# Shaping a minibinder against a GIY-YIG nuclease family protein

A glycine, the one residue without a side chain, lies on a helix in the middle of this binding site, with valine, isoleucine and several arginines around it. The target is a GIY-YIG nuclease family protein from a Gammaproteobacteria bacterium.

Target sequence: MANYYLYILSSRHHRHLSIGVTPDLVTGIGNQRIMVSRRLRKKRVLQKLVYIETIDCVEEAVEREVELKRAPRNQINKLVESVNPGWDSISLRELVAAGFSRS

Starting binder, 91 residues: GLEEIRRRLEELQEFLEEHPEKIKGTFDEIKGLIFELIDEVKEKVPSATQLINNLKELLEETKPDDIENARESFLVIVEVLLAIVQQALNS

Here is the predicted structure of the unmutated complex.
Amino acid sequence: MANYYLYILSSRHHRHLSIGVTPDLVTGIGNQRIMVSRRLRKKRVLQKLVYIETIDCVEEAVEREVELKRAPRNQINKLVESVNPGWDSISLRELVAAGFSRS
Amino acid sequence: GLEEIRRRLEELQEFLEEHPEKIKGTFDEIKGLIFELIDEVKEKVPSATQLINNLKELLEETKPDDIENARESFLVIVEVLLAIVQQALNS
């Protein structure tokens, strides 16, 4: 009975996206931000959390991750824009305050 | 406690965001303060030890050679620490 979170990280101008799944938003996204910070001299910056989706079971979460990683970029853009048309950054701390947390 | 740690992290975050020009002159002080806050969070939230150790490694690697890069690293560390503290306060 664990929730999984599918998340999409975006560069500042949406040129680069990273899609991931984690049972723990703080751990998963926190470690990803650390890795981005360590690689700044390579100018790949995936700073913004732009999409999150809660999934009830690990098998569906893995299938969803694979589906999105294979999807055309236009399909990913439409998904993000359906709930986040401005591509605004979602605060990890505010998500945690609102009850998104470790499952 | 955790709420006092959160307040100190919030003040540091505000300083880093609003006063980028002061970071070069206070680099060692900021780095020392973040080391102190890392240790305090690790003591209060031992379940997050692995993530906190990764933050400590990033802090150790943070150098004054490129101040904007240092500022960004400090902000990442503070932002992740705030999320850890908030998660613990929710418990």
């Amino acid at each position: 009975m664990a929730n999984y979170y599918l998340y999409i990280l975006s560069s500042r101008h949406h040129r680069h996206l990273s899609i991931g799944v984690t049972p723990d938003l703080v751990t998963g996204i926190g470690n990803q931000r650390i890795m981005v910070s360590r690689r700044l001299r390579k100018k790949r910056v995936l700073q913004k959390l732009v999409y999150i989706e809660t999934i009830d079971c690990v098998e569906e979460a893995v299938e969803r991750e694979v589906e999105l990683k294979r999807a055309p970029r236009n399909q990913i853009n439409k998904l993000v824009e359906s709930v986040n048309p401005g591509w605004d950054s979602i605060s990890l701390r505010e998500l945690v305050a609102a009850g998104f947390s470790r499952s | 406690g955790l709420e006092e740690i959160r307040r100190r992290l919030e003040e540091l975050q505000e300083f880093l965001e609003e006063h980028p020009e002061k970071i070069k002159g206070t680099f060692d002080e900021i780095k020392g303060l973040i080391f102190e806050l890392i240790d305090e969070v690790k003591e209060k939230v031992p379940s997050a030890t692995q993530l906190i150790n990764n933050l400590k490694e990033l802090l150790e690697e943070t150098k004054p050679d490129d101040i904007e890069n240092a500022r960004e690293s400090f902000l990442v560390i503070v932002e992740v620490l705030l999320a850890i503290v908030q998660q613990a306060l929710n418990s």

Every structure here is predicted, and each verdict on binding is computed from the modelled interface rather than measured.

At the start, binder helix 3 lies along the target helix that bears G30. Binder helix 4 touches that helix too and reaches target residues L92 to A97, while binder helix 1 offers E10 to target R93. All replacements are in the binder, and each design is built on and compared with the current lead, initially the starting sequence.

## Helix 3 and the edges of the site

Does E57R strengthen or weaken the modelled complex?

Result: It does neither, and the current lead stays. On binder helix 3, E57 forms a salt bridge with target R38, and arginine puts a like charge there instead. New contacts elsewhere, including a bridge from binder E68 to target R44, may offset the loss.

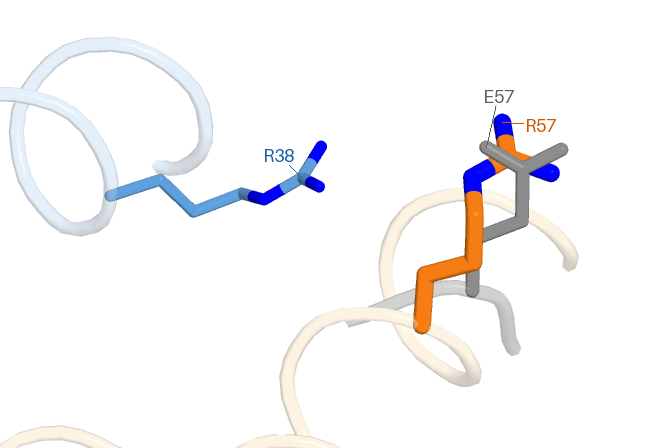
E57R beside target R38, with the old side chain gray, the new one orange and the target blue. Only one of the repeated predictions is pictured each time, with dashes for its possible hydrogen bonds; some don't hold up in repeat predictions, and the text doesn't count them.

Would L51I and N90Y together be worth keeping?

Result: No, predicted binding declines. On helix 3, binder L51 rests against target V26, G30 and N31, whereas isoleucine trades V26 for T27. On helix 4, tyrosine touches target A97 but gives up the asparagine's hydrogen bond to the target V96 backbone. Binder Q87 also loses its bond to target D24. Either replacement could be responsible.

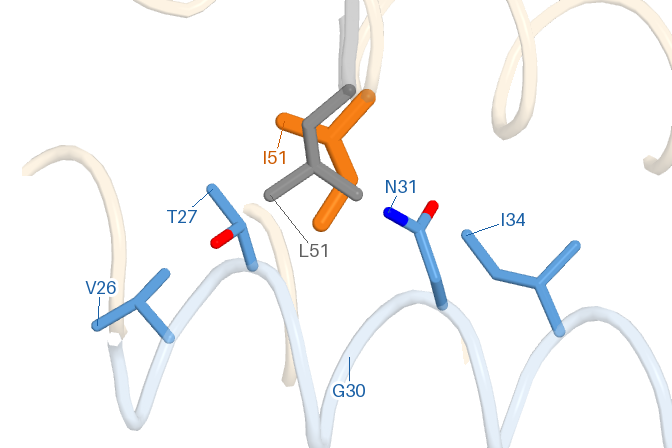
L51I among target V26, T27, G30, N31 and I34.

Do E10S and L51M make the binder less effective?

Result: Yes, it is predicted to be less effective. Serine reduces the salt bridge with target R93 to a hydrogen bond. Methionine meets target V26 and T27 but leaves G30 and N31, and binder N54 loses its hydrogen bond to target N31. Both changes plausibly loosen the fit.

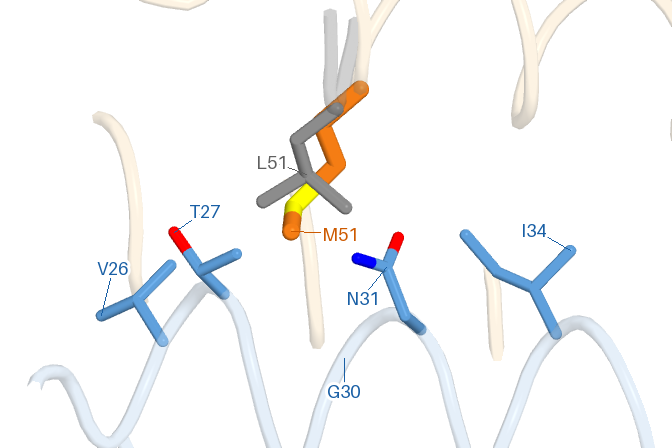
L51M with target V26, T27, G30 and N31.

With I84S and Q86T, is binding expected to be tighter, looser or the same?

Result: Looser, by prediction. On helix 4, binder position 84 only grazes target V26 with either side chain, and threonine keeps the glutamine's contacts with target R93, V96 and A97. The contacts do not explain the decline.

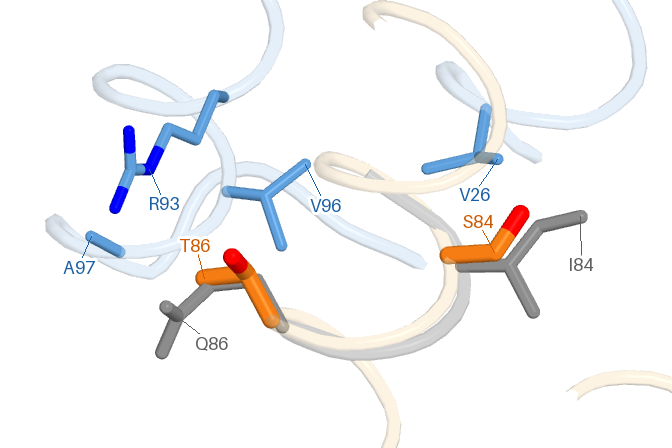
Q86T and I84S facing target V26, R93, V96 and A97.

Is E61D with N90S an upgrade?

Result: No, more of a predicted sidegrade, and it is not adopted. The shorter acid on helix 3 still pairs with target R38. Serine has no lasting contact in place of the bond to the target V96 backbone, and binder Q87 lets go of target D24, which suggests neither hydrogen bond is essential.

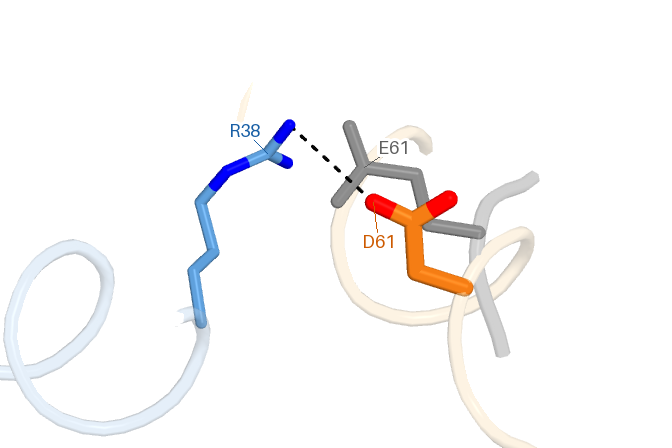
E61D next to target R38.

Relative to the current lead, would N54A be expected to raise or lower binding?

Result: Neither; predicted binding holds, and the current lead stands. Binder N54, on helix 3, hydrogen-bonds to target N31 and leans on I34. Alanine only brushes that isoleucine, and the bond from binder Q87 to target D24 also goes, so these contacts seem to contribute little.

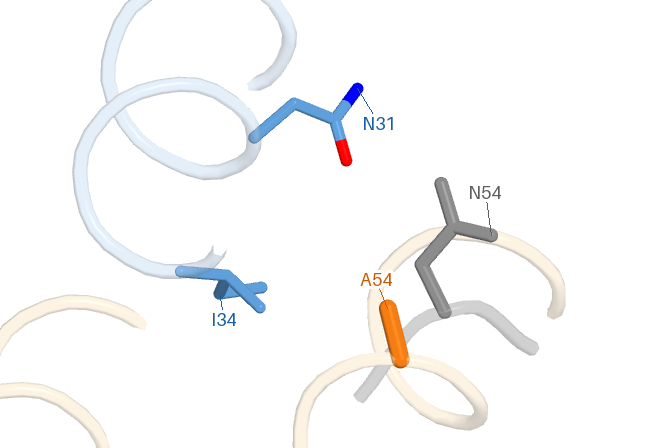
N54A beside target N31 and I34.

## Around target V26 and R33

Do L51V and E72L strengthen or weaken the complex?

Result: They weaken it in the model. The shorter valine retains target N31 but no longer reaches V26 or G30. On helix 4, leucine meets target R44, where binder E72 has no stable partner. Binder I84 gains target V26, while binder Q86 loses target R93. Reduced cover of the target helix is a plausible cause, though the pairing leaves this open.

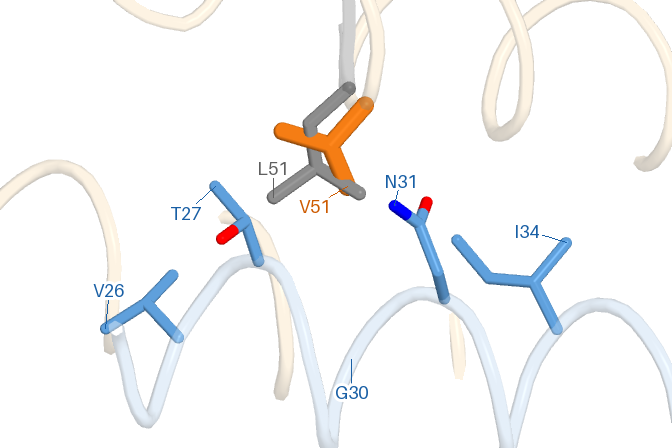
L51V opposite target V26, G30 and N31.

If E10Q and A83Y were adopted, would they be worth keeping?

Result: No, predicted binding falls sharply. The model finds no reliable placement for this design, so its contacts are unknown. Glutamine removes the charge that pairs with target R93, and tyrosine may be too large for the space that binder A83, on helix 4, occupies against target V26 and L92.

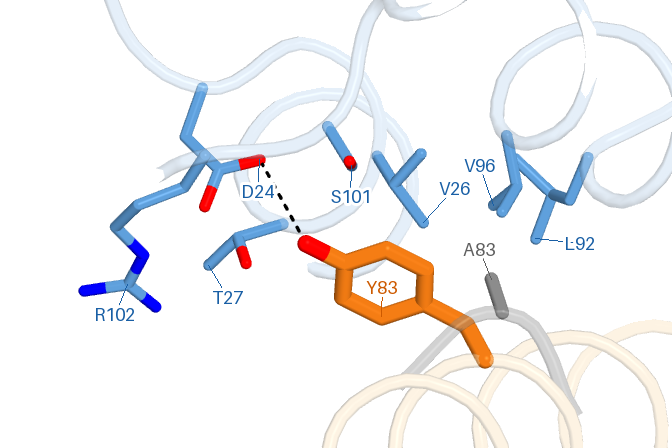
A83Y with target D24, V26, L92 and V96.

Does A83D render the binder less effective?

Result: No, it is predicted to be more effective, and this design becomes the current lead. Aspartate preserves the alanine's contacts with target V26 and L92, and adds a salt bridge to target R33 and a hydrogen bond to the target R93 backbone. A position that looks hydrophobic can apparently benefit from a short acid when polar partners are within reach.

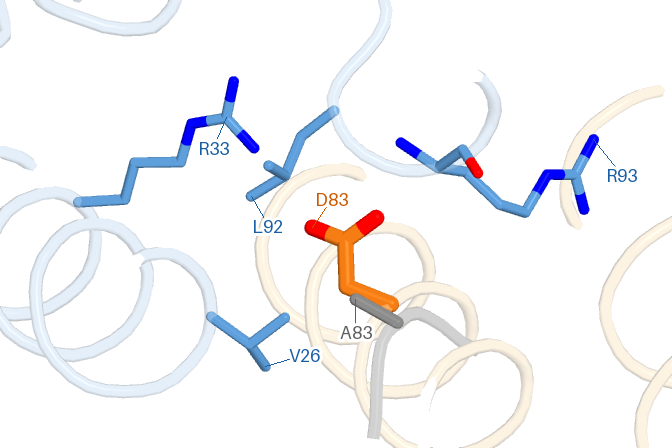
A83D among target V26, R33, L92 and R93.

What is the verdict on N69A with V76A: tighter, looser or the same?

Result: Looser, as computed. On helix 4, binder N69 lies against target R44 and binder V76 against target R33. The alanines merely skim target R44 and S37, respectively. Arginine has a long hydrocarbon stem to pack against, and the smaller side chains probably forfeit that surface.

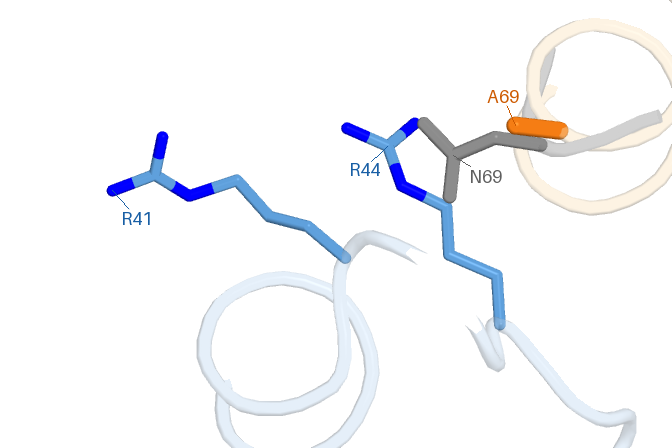
N69A near target R41 and R44.

Do V80I and Q86E amount to an upgrade?

Result: Yes, a predicted upgrade, and both join A83D in the current lead. On helix 4, isoleucine keeps the valine's contact with target G30 and extends to I34. Glutamate stays against target R93 and V96, leaves A97 and forms a salt bridge with that arginine. Better packing, charge pairing or both may outweigh the costs, which include binder R6 sitting close to target R93 and binder N90 losing its bond to the target backbone.

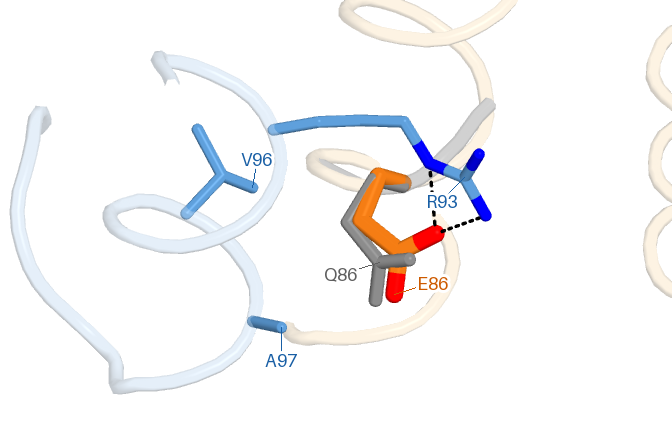
Q86E facing target R93, V96 and A97.

## The target loops and R93

Would E72Q and Q87M be expected to raise or lower binding?

Result: Neither, in the prediction, so they are not carried forward. In the current lead, binder E72 touches target K43 and R44 and bonds to the K43 backbone. Glutamine shifts along that loop to target R44, V45 and the L46 backbone. Farther along helix 4, methionine retains only target V26, dropping hydrogen bonds to D24, S101 and R102. Those bonds may be dispensable, or new loop contacts from binder N69 and V76 may compensate.

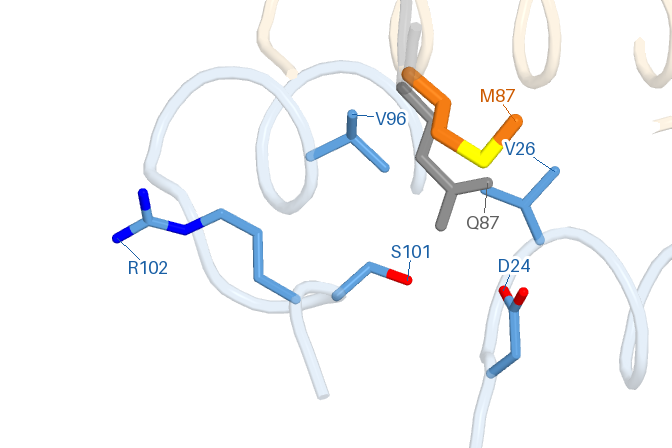
Q87M with target D24, V26, V96, S101 and R102.

Does R6D strengthen or weaken the complex?

Result: It weakens the modelled complex. On helix 1, aspartate turns a like-charge encounter with target R93 into a salt bridge, and binder S91 gains a hydrogen bond to target R102, although binder V76 leaves target R44. These mostly attractive changes do not account for the outcome, so a new salt bridge is no guarantee of improvement.

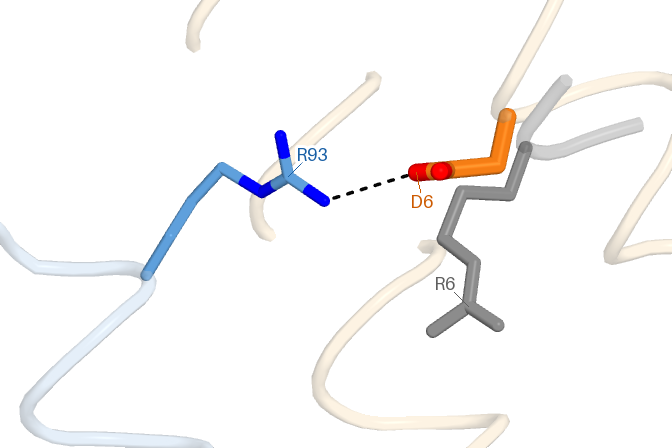
R6D beside target R93.

## Along the target helix, from G30 to the R44 loop

Would L75V and I80S be worth adopting?

Result: No, predicted binding drops steeply. On helix 4, valine touches target L46 in place of R44. Serine scarcely reaches target G30, whereas binder I80 covers both that glycine and target I34. Binder N54 and V76 also lose their contacts with target I34 and R44, respectively. Removing central hydrophobic packing is a likely cause, but L75V may share the blame.

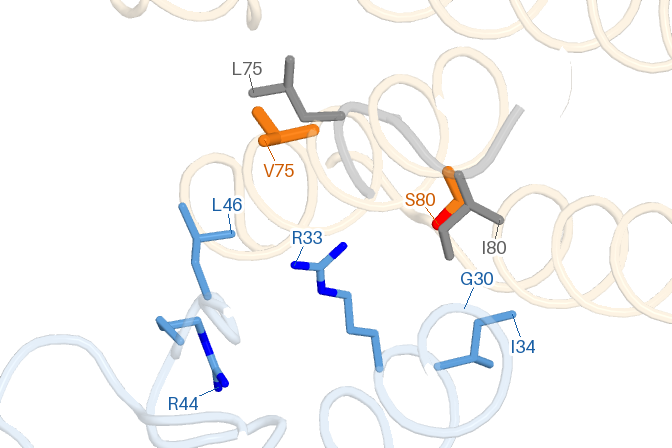
I80S and L75V with target G30, I34, R44 and L46.

Do L51Y and E72D leave the binder less effective?

Result: Yes, far less effective by prediction, and no trustworthy arrangement of the complex emerges. Tyrosine may not fit where leucine meets target V26, G30 and N31, and the shorter aspartate may fall short of target K43 and R44. Both ideas rest only on the current lead's contacts.

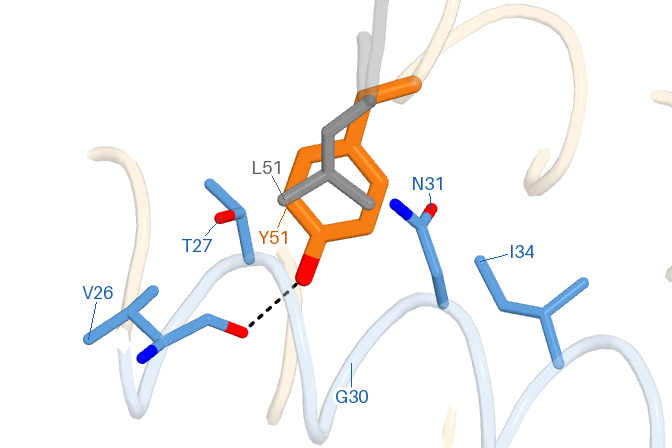
L51Y near target V26, G30, N31 and I34.

With E72V and N90S, is modelled binding tighter, looser or the same?

Result: About the same, and the current lead is retained. Valine loses the bond to the target K43 backbone but rests on R44 and V45, while binder N69 gains a bond to the target R44 backbone. Serine touches target V96 instead of A97. Both outlying positions appear tolerant.

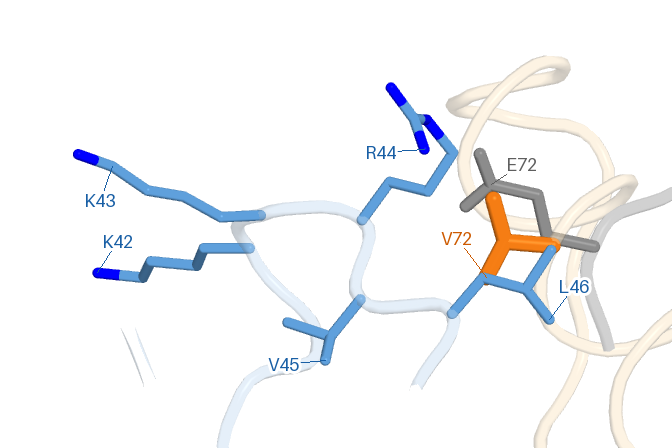
E72V along the target stretch from K42 to L46.

Is L51R an upgrade?

Result: No, a large predicted downgrade, and the binder can no longer be placed with confidence. This single replacement isolates binder position 51. A long, charged side chain probably suits the close fit against target V26, G30 and N31 poorly, especially on a surface already rich in arginine.

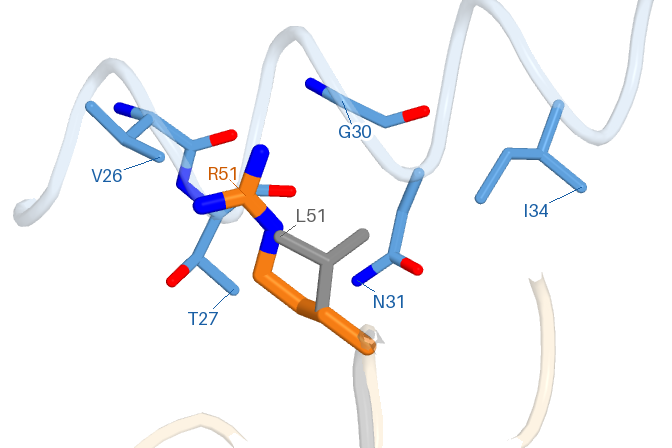
L51R laid onto the earlier design's pose, with target V26, G30 and N31.

Relative to the current lead, would L55Y be expected to raise or lower binding?

Result: Lower it, according to the prediction. Binder L55, on helix 3, sits against target I34. Tyrosine keeps that contact and adds packing and a backbone hydrogen bond at target G30. However, binder I80 loses that glycine, and binder E61 loses its salt bridge to target R38. The ring seems to make its contacts at its neighbours' expense.

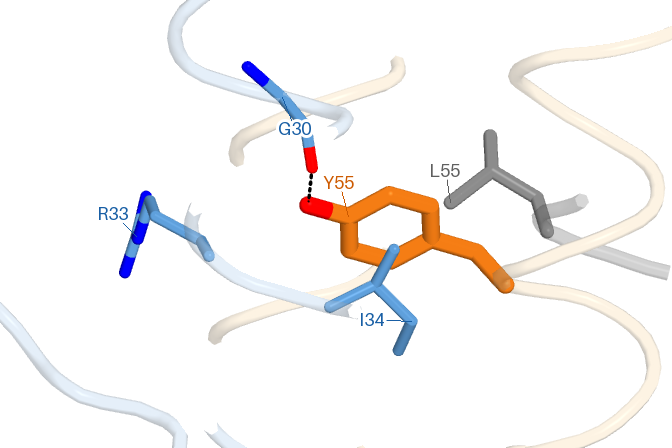
L55Y opposite target G30, R33 and I34.

Do V76E and E86Q strengthen or weaken the complex?

Result: They strengthen the predicted complex, and both enter the current lead. Where valine simply touches target R44, glutamate also forms a salt bridge with target R33 and hydrogen bonds to S37 and the R44 backbone. Binder E72 gains a bridge to target R44, and binder L58 and S73 meet target K43. Restoring binder Q86 gives up the bridge to target R93 but recovers A97, and binder R6 no longer crowds that arginine. The new polar network is a plausible source of the gain, though neither replacement is tested alone.

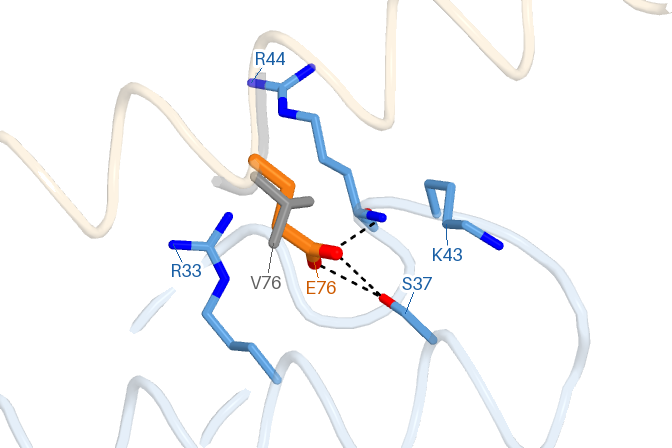
V76E among target R33, S37, K43 and R44.

## The whole interface

The best design overall carries V76E, V80I and A83D, with position 86 back at glutamine. It is predicted to bind far better than the start, and its interface is modelled with confidence.

Final sequence: GLEEIRRRLEELQEFLEEHPEKIKGTFDEIKGLIFELIDEVKEKVPSATQLINNLKELLEETKPDDIENARESFLEIVEILLDIVQQALNS

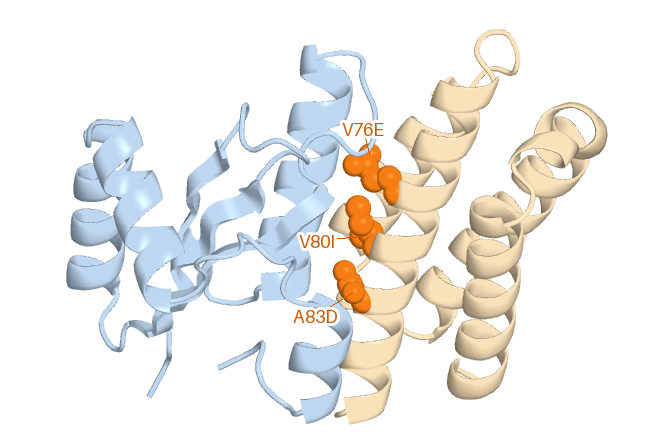
The final complex, with the target pale blue, the binder pale orange and side chains that differ from the start as orange spheres.

What does this target want from a binder?

The predictions favor medium-sized aliphatic side chains over target V26, G30 and I34: leucine at binder positions 51 and 55, and isoleucine at 80. Every design that replaces binder L51 fares worse, even with similar side chains, although only arginine is tested alone.

Around that centre, they favor acids within reach of target R33 and R44, supplied by binder E72, E76 and E79. Aspartate at binder position 83 is the one improvement shown in isolation, though in the final model it keeps its packing on target V26 and L92 without the bridge to R33. Binder E10, L82 and Q86 cover target R93, with glutamine and glutamate at 86 both appearing in improved designs. Binder positions 54, 57, 61, 72, 87 and 90 each accept some change with little predicted effect.

The predictions argue against arginine at binder position 51, tyrosine at 55 and aspartate at 6. Less directly, from paired replacements, they also disfavor aromatic bulk at 51 or 83, and trimming 76 to alanine or 80 to serine.